A proline sits in a loop of the archaeal RNA polymerase subunit Rpo5, just after a pair of acidic residues and just before a strand. Together with nearby tyrosines, leucines and arginines, it forms the site addressed here by a 125-residue nanobody. All structures and binding outcomes that follow are computed, not measured.

Target sequence: MKIDILKHTLVPHHEIHEILSAEEVEKLLKTYKIKKEDLPQILVTDPVVKAIGAKEGDVIKIIRRSPTAGESVAYRLVVRKEII

Starting nanobody: QVQLQESGGGLVQPGGSLRLSCAASGFTVIKYAMGWFRQAPGKEREFVAASILGGIETNYADSVKGRFTISTDNAKNTVYLQMNSLNSGDTAVYYCAATRGRSYRYTDESEYKYWGQGTQVTVSS

Predicted complex (target, then binder):
Amino acid sequence: MKIDILKHTLVPHHEIHEILSAEEVEKLLKTYKIKKEDLPQILVTDPVVKAIGAKEGDVIKIIRRSPTAGESVAYRLVVRKEII
Amino acid sequence: QVQLQESGGGLVQPGGSLRLSCAASGFTVIKYAMGWFRQAPGKEREFVAASILGGIETNYADSVKGRFTISTDNAKNTVYLQMNSLNSGDTAVYYCAATRGRSYRYTDESEYKYWGQGTQVTVSS
């Protein structure tokens, strides 16, 4: 069962969160010539992370849809503690 | 030391186009979140566009979506803002900003550590 996370955003739109496969992660990192640890982070304790069952080391793809702005995509690395 | 230098501002007629550049030194732009913000006289500074890690993620303010495009040139370590279909509401000082911060709040100006001095864009007939 997926939790409706719209109550955690200020924009009236629906967000979709997916956990990327290892193959999808490899392709993403190669495309942008970055390492996994370069990705923006989200904590393993984040309510969304818990809701979708993501674990430390997973990469989450976030698809945001806005009535006025269209669709955007974001990627986040799940971590136990923020790396500064 | 980190420095950001905007250029490409100027006077343009409504419906015209400009390309702003933000040359960076002291860091590699594809390793950062790069943002454009603008401030019109008498108004609060507002988010315009952001490019994360060389474009893996991009975001635009509703007022510019479809008209503005953010991009990066890794070889020149430069971020661009292509502005098309300009109107008088786009008149402002445009600022380039950067952060290595790893939160997803890149539309929030408080997340950005480094700022350029700004370049003026004026849209008038």
């Amino acid at each position: 069962m997926k939790i409706d996370i719209l109550k955690h955003t200020l924009v009236p739109h629906h967000e979709i969160h997916e956990i990327l496969s290892a193959e999808e992660v490899e392709k993403l990192l190669k495309t942008y010539k970055i390492k996994k640890e370069d990705l923006p982070q989200i904590l393993v304790t984040d309510p969304v992370v818990k809701a979708i069952g993501a674990k430390e080391g997973d990469v989450i793809k976030i698809i945001r849809r806005s009535p006025t702005a269209g669709e955007s995509v974001a990627y986040r690395l799940v971590v136990r503690k923020e790396i500064i | 030391q980190v420095q950001l230098q905007e250029s490409g501002g100027g006077l343009v007629q409504p419906g015209g186009s400009l390309r702003l550049s933000c040359a960076a030194s002291g860091f590699t732009v594809i390793k950062y979140a790069m943002g454009w913000f603008r401030q019109a006289p008498g108004k609060e500074r507002e988010f315009v566009a952001a490019s994360i890690l060389g474009g893996i993620e991009t975001n635009y303010a509703d007022s510019v979506k479809g008209r503005f495009t953010i991009s990066t040139d890794n070889a020149k370590n430069t971020v661009y803002l292509q502005m098309n279909s300009l109107n008088s509401g786009d008149t402002a000082v445009y600022y380039c900003a950067a952060t290595r911060g790893r939160s997803y709040r890149y539309t929030d100006e408080s997340e950005y550590k480094y700022w350029g001095q700004g370049t003026q864009v004026t849209v008038s007939s």

Numbering runs sequentially along each chain, not by an antibody scheme. Each design alters the current lead, the best so far, which is initially the starting nanobody. Changes are always in the binder.

In CDR2, Asn59 only grazes the target's Arg64. Is N59D better, worse or the same for binding?

Result: About the same in the prediction, so the lead stands. Asp59 finds no steady partner, which suggests that placing an acid near an arginine is not enough to form a salt bridge.

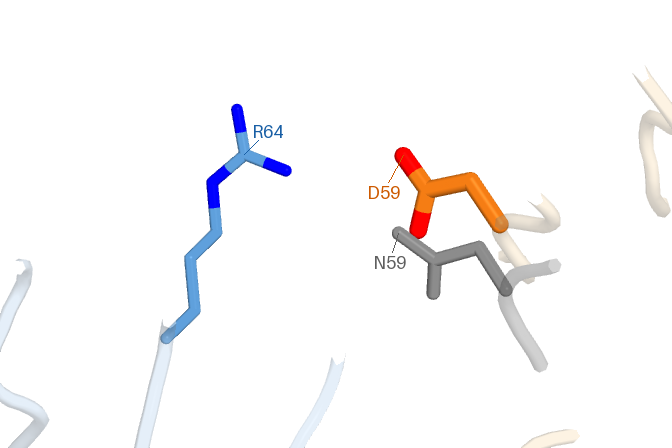
N59D beside target Arg64, with the old side chain gray, the new one orange and target residues blue. In every panel, a dashed line is a polar contact in that particular model; the description keeps to bonds found in a majority of the models.

Ile30 in CDR1 has no lasting contact, while Arg102 in CDR3 hydrogen-bonds to the backbones of target Glu37 and Gln41 and rests against Gln41. Imagine a version with I30S+R102G. How would its affinity compare?

Result: Lower predicted affinity. No reliable binding pose emerges. Losing the arginine side chain and loosening the loop with glycine is a plausible cause, though the changes are not separated.

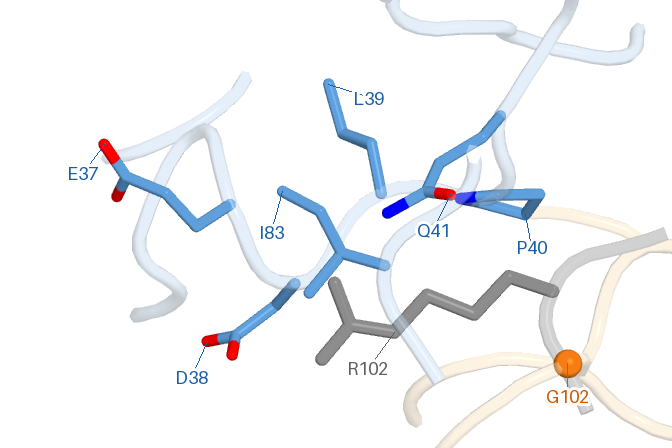
R102G with target Glu37, Asp38, Pro40 and Gln41.

Binder Lys31 forms a salt bridge with target Asp38, Leu53 lies against that same aspartate, and Gly55 brushes target Tyr32. After K31S+L53I+G55F, does the nanobody bind more or less avidly?

Result: Less avidly, the model suggests. The variant cannot be placed with confidence, so the lost charge, altered branching and added bulk all remain suspects.

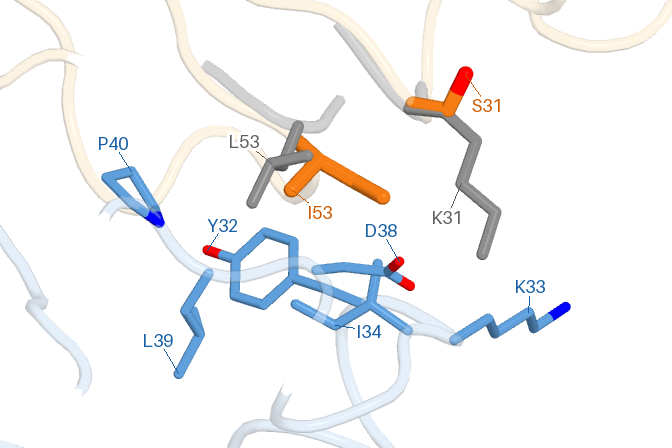
L53I and K31S, overlaid on the earlier pose, near target Tyr32, Ile34 and Asp38.

Neither Ile30 nor Tyr106, in CDR3, touches the target steadily. Does the nanobody bind better with I30S+Y106F?

Result: Yes, it is predicted to, and this becomes the current lead. Phe106 settles against target Pro40, Ser30 grazes target Ile34, and binder Lys31 gains a hydrogen bond to the target's Lys33 backbone. Aromatic rings pack well against proline, and dropping the hydroxyl may ease that fit, but either change could contribute.

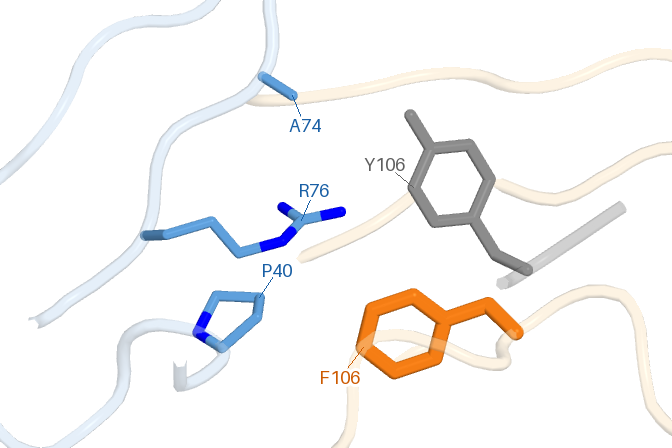
Y106F with target Pro40, Ala74 and Arg76.

Ser30 lies lightly on target Ile34, and Arg102 now adds a salt bridge with target Asp38 to its Glu37 and Gln41 contacts. Does S30L+R102T tend to improve or spoil binding?

Result: It tends to spoil predicted binding. Leu30 has no steady contact, Thr102 only skims the target, and the pose shifts. Binder Tyr104 and Phe106 gain contacts, but these apparently cannot offset the losses, which include a salt bridge from binder Arg100 to Asp38.

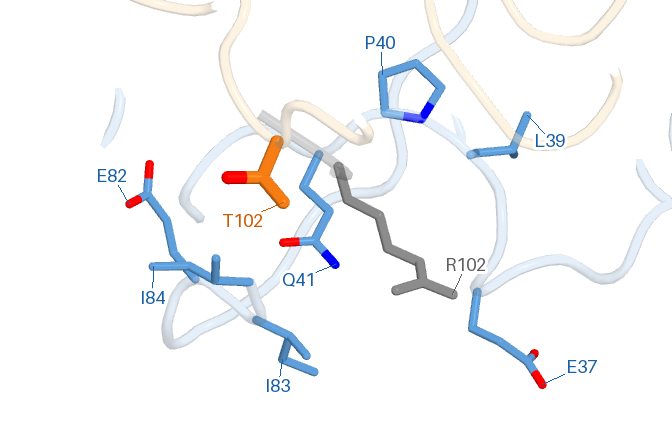
R102T with target Glu37, Gln41 and Glu82.

Consider Arg102 alone, with its hold on target Glu37, Asp38 and Gln41. Is R102S better, worse or the same as the current lead?

Result: Worse, as computed. Ser102 keeps the backbone bond to Gln41 and hydrogen-bonds to target Gln41 and Glu82, yet leaves Glu37 and Asp38 behind. A short polar group seems a poor substitute for a long, positive one beside these acids.

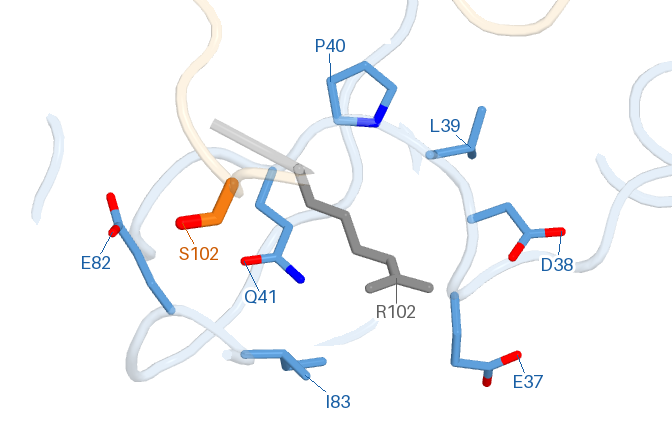
R102S with target Glu37, Asp38, Gln41 and Glu82.

Suppose the only change is S30A, removing the hydroxyl from a residue that just reaches target Ile34. How would affinity compare?

Result: Predicted affinity is roughly unchanged, and serine stays. Ala30 makes no steady contact, so the hydroxyl probably contributes little.

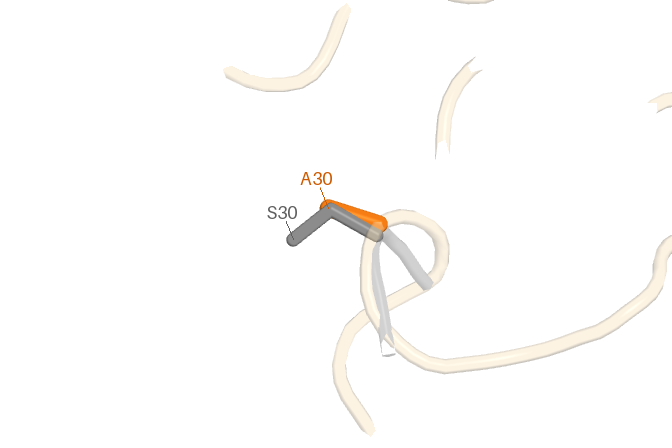
S30A, with no target residue close enough to be drawn.

Arg102 engages the target's acidic pair and Gln41, while Tyr104 leans on target Arg76. After R102I+Y104H, is binding more or less avid?

Result: Far less avid in the prediction, with no trustworthy pose. Isoleucine offers neither arginine's charge nor its reach, which may explain part of the fall; the histidine's share is unknown.

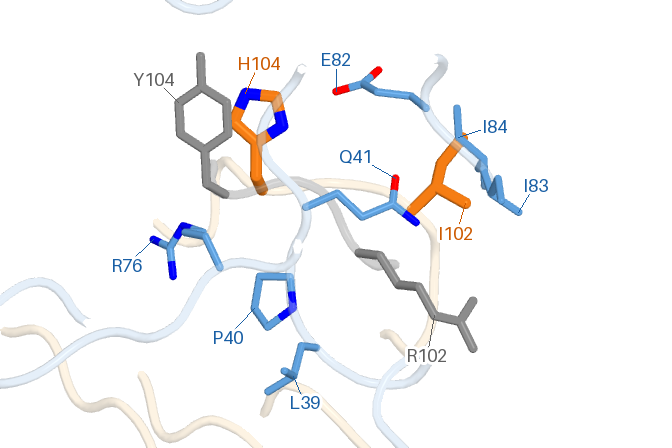
R102I and Y104H, overlaid on the earlier pose, near target Pro40, Gln41 and Arg76.

In CDR2, Ile56 nestles among target Leu28, Tyr32 and Tyr75, and Gly54 brushes Tyr32. In CDR3, Ser103 grazes target Pro40. Does binding go down after G54A+I56T+S103K?

Result: Yes, it is expected to go down. The pose is too uncertain to read contacts from. A polar threonine may be unwelcome in that hydrophobic patch, although the other changes could also matter.

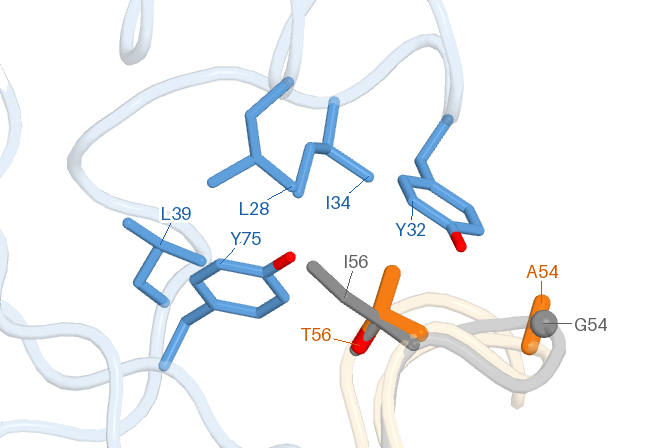
I56T and G54A with target Leu28, Tyr32 and Tyr75.

Binder Lys31 hydrogen-bonds to the target's Lys33 backbone, Ile52 presses against target Pro40, and Ser103 just meets that proline. Does the nanobody bind better with K31F+I52V+S103F?

Result: No, modelled binding is worse. Phe31 loses the hydrogen bond, Val52 scarcely reaches Pro40, and Phe103 lies against target Glu82. Binder Arg100 also loses its bridge to Asp38. Exchanging polar bonds for a greasy ring beside an acid looks like a poor trade.

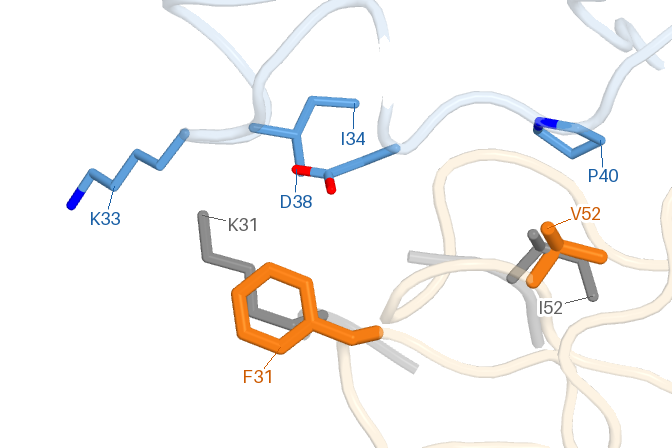
K31F and I52V with target Lys33, Ile34, Asp38 and Pro40.

Tyr104 rests against target Arg76, and Y104S replaces its ring with a small polar side chain. Does this tend to improve or spoil binding?

Result: It tends to improve predicted binding, and is carried forward with Ser30 and Phe106. Ser104 still lies against Arg76, so the contacts do not explain the gain. Perhaps the smaller residue lets CDR3 sit more comfortably.

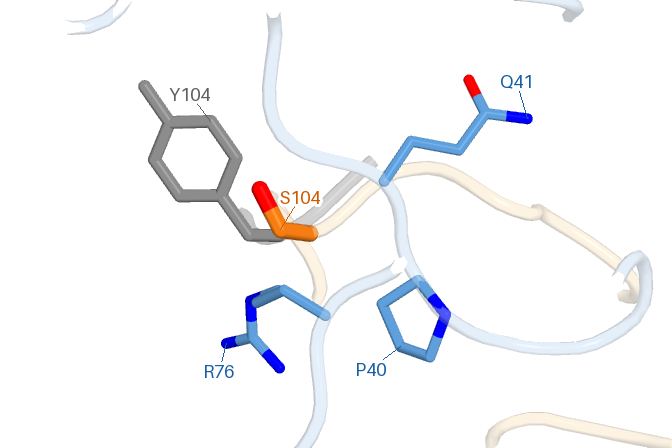
Y104S with target Pro40, Gln41 and Arg76.

Ile52 contacts target Pro40, whereas Thr99 and Gly101 in CDR3 have no steady target partners. Picture the current lead with I52V+T99M+G101A. How would its affinity compare?

Result: Higher computed affinity, and all three changes are kept. Val52 eases away from Pro40, Met99 makes no lasting contact, and Ala101 lightly meets target Asp38, Leu39 and Pro40. Alanine might fill a small gap or stiffen the loop, but no single change can take the credit.

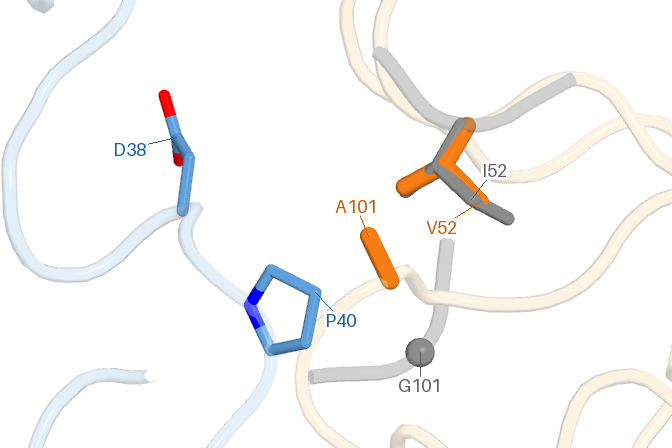
G101A and I52V with target Asp38 and Pro40.

Ser30 skims target Ile34, Ala101 skims target Asp38 through Pro40, and Arg102 lies along target Glu37 and Gln41. After S30W+A101L+R102L, does the nanobody bind more or less avidly?

Result: Much less avidly, by prediction, and no dependable pose is found. Larger residues at 30 and 101 may crowd the interface, while leucine removes the charge at 102.

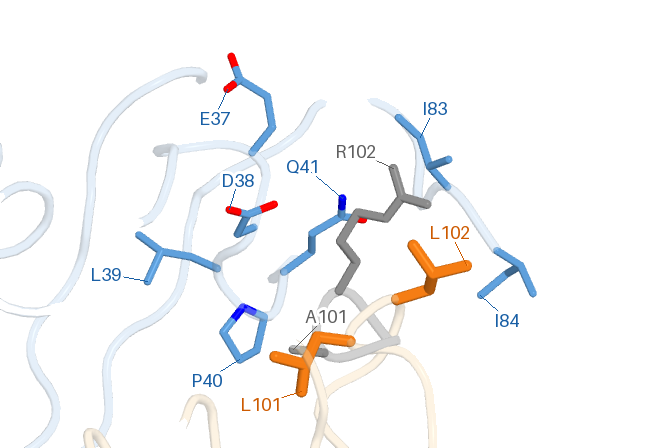
R102L and A101L with target Glu37, Asp38, Pro40 and Gln41.

Besides resting on target Glu37 and Gln41, Arg102 pairs its backbone with that of Gln41. Is R102K, which keeps the positive charge, better, worse or the same?

Result: About the same in the model, so arginine stays. Lys102 keeps the backbone bond but not the packing, and binder Leu53 loses its packing against target Ile34 and Asp38. Since serine fared worse here, length and charge may matter more than arginine's exact shape.

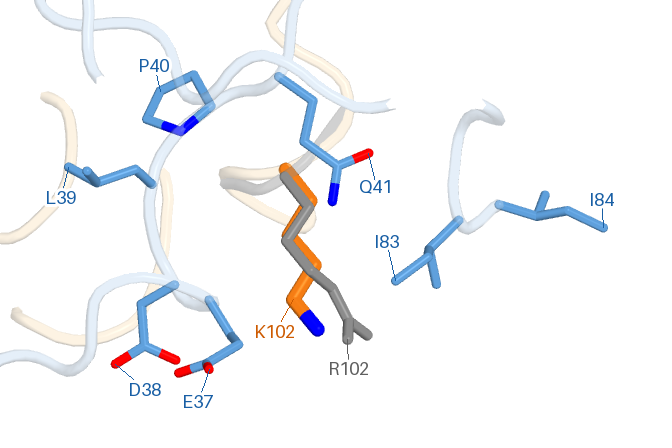
R102K with target Glu37, Asp38 and Gln41.

Ile56 touches target Leu28, Tyr32 and Tyr75, and Phe106 covers target Pro40. Both positions remain hydrophobic with I56V+F106I. Does binding go down?

Result: Yes, predicted binding falls sharply. Val56 no longer reaches Leu28, Ile106 has no steady contact, and binder Arg105 loses its salt bridge to target Glu82. Closer packing of binder Val52 against Pro40 does not compensate. These spots appear to need shape as well as hydrophobicity.

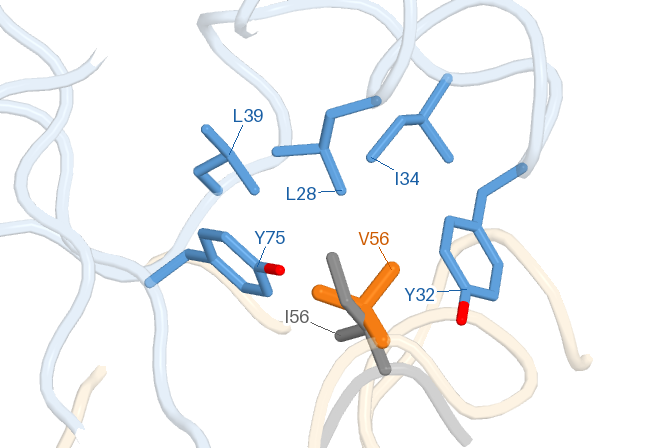
I56V with target Leu28, Tyr32 and Tyr75.

In the current lead, Ser104 fits against target Pro40 and Arg76 and hydrogen-bonds to the target's Gln41 backbone. Does the nanobody bind better with S104Y, restoring tyrosine in this newer setting?

Result: No, it is predicted to bind worse. Tyr104 retains only the Arg76 contact. Serine has now been favored in both directions, plausibly because it can tuck close to the target's backbone.

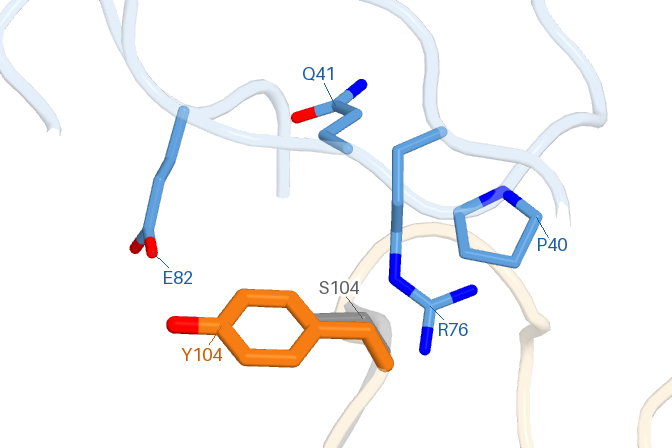
S104Y with target Pro40, Gln41, Arg76 and Glu82.

Gly55 is in slight contact with target Tyr32, and Arg105 pairs with the charge of target Glu82. Would G55T+R105Y tend to improve or spoil binding?

Result: It spoils computed binding severely. Tyr105 merely brushes Glu82, Thr55 has no steady contact, and neighboring Ile56 loses target Leu28. The broken salt bridge and a distorted CDR2 turn could both contribute.

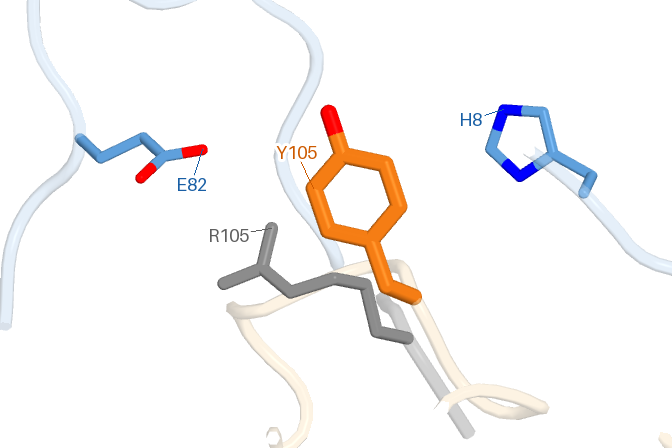
R105Y with target His8 and Glu82.

Ile56 spans target Leu28, Tyr32 and Tyr75, and I56V alone shortens it by one carbon. Is that better, worse or the same as the current lead?

Result: Worse in the prediction. Val56 keeps the tyrosines but misses Leu28, and a regained salt bridge from binder Lys31 to target Asp38 does not make up for it. Isoleucine's extra reach probably completes the packing here.

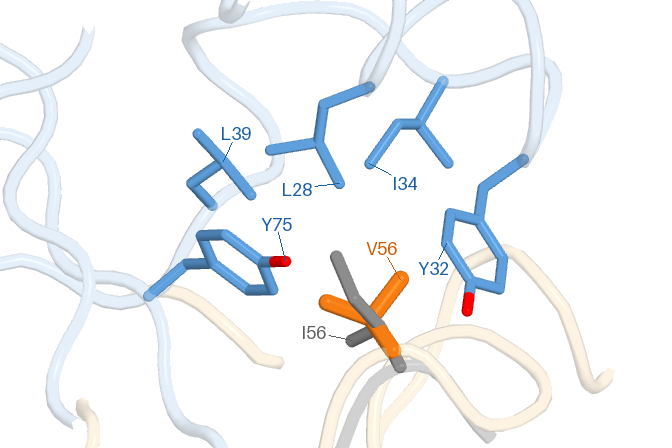
I56V with target Leu28, Tyr32, Ile34, Leu39 and Tyr75.

The best design overall carries I30S+I52V+T99M+G101A+Y104S+Y106F. It is predicted to bind far better than the starting nanobody, and its interface is modelled with confidence.

Final sequence: QVQLQESGGGLVQPGGSLRLSCAASGFTVSKYAMGWFRQAPGKEREFVAASVLGGIETNYADSVKGRFTISTDNAKNTVYLQMNSLNSGDTAVYYCAAMRARSSRFTDESEYKYWGQGTQVTVSS

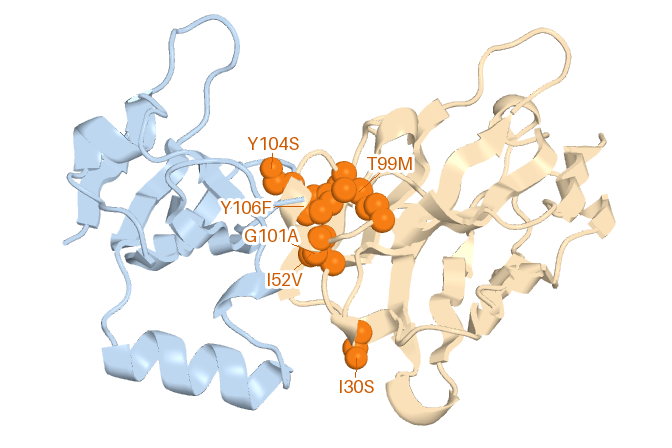
The whole final complex, with the target pale blue, the binder pale orange and side chains that differ from the start as orange spheres.

Against this surface of Rpo5, the predictions favor an interface carried by CDR2 and CDR3. In CDR2, isoleucine at 56 has the reach to cover target Leu28, Tyr32 and Tyr75. Binder Leu53 lies against target Ile34, Asp38 and Leu39, and binder Glu57 touches target Ala74 and forms a salt bridge with Arg76, though neither binder position is tested alone.

In CDR3, the predictions favor a long, positive residue at 102, arginine or lysine, with its backbone bonded to target Gln41. They prefer a small serine to tyrosine at 104. On the less direct evidence of combined changes, they also favor arginine at 105 facing target Glu82 and a phenylalanine ring at 106 over target Pro40. At 30, in CDR1, serine and alanine serve about equally well.

The predictions argue against shortening Ile56, removing the charge at 102 or returning tyrosine to 104. More tentatively, they discourage giving up the charge at 105 or the ring at 106, and adding bulk at 54, 55, 101 or 103, where the best design keeps small residues close to the target.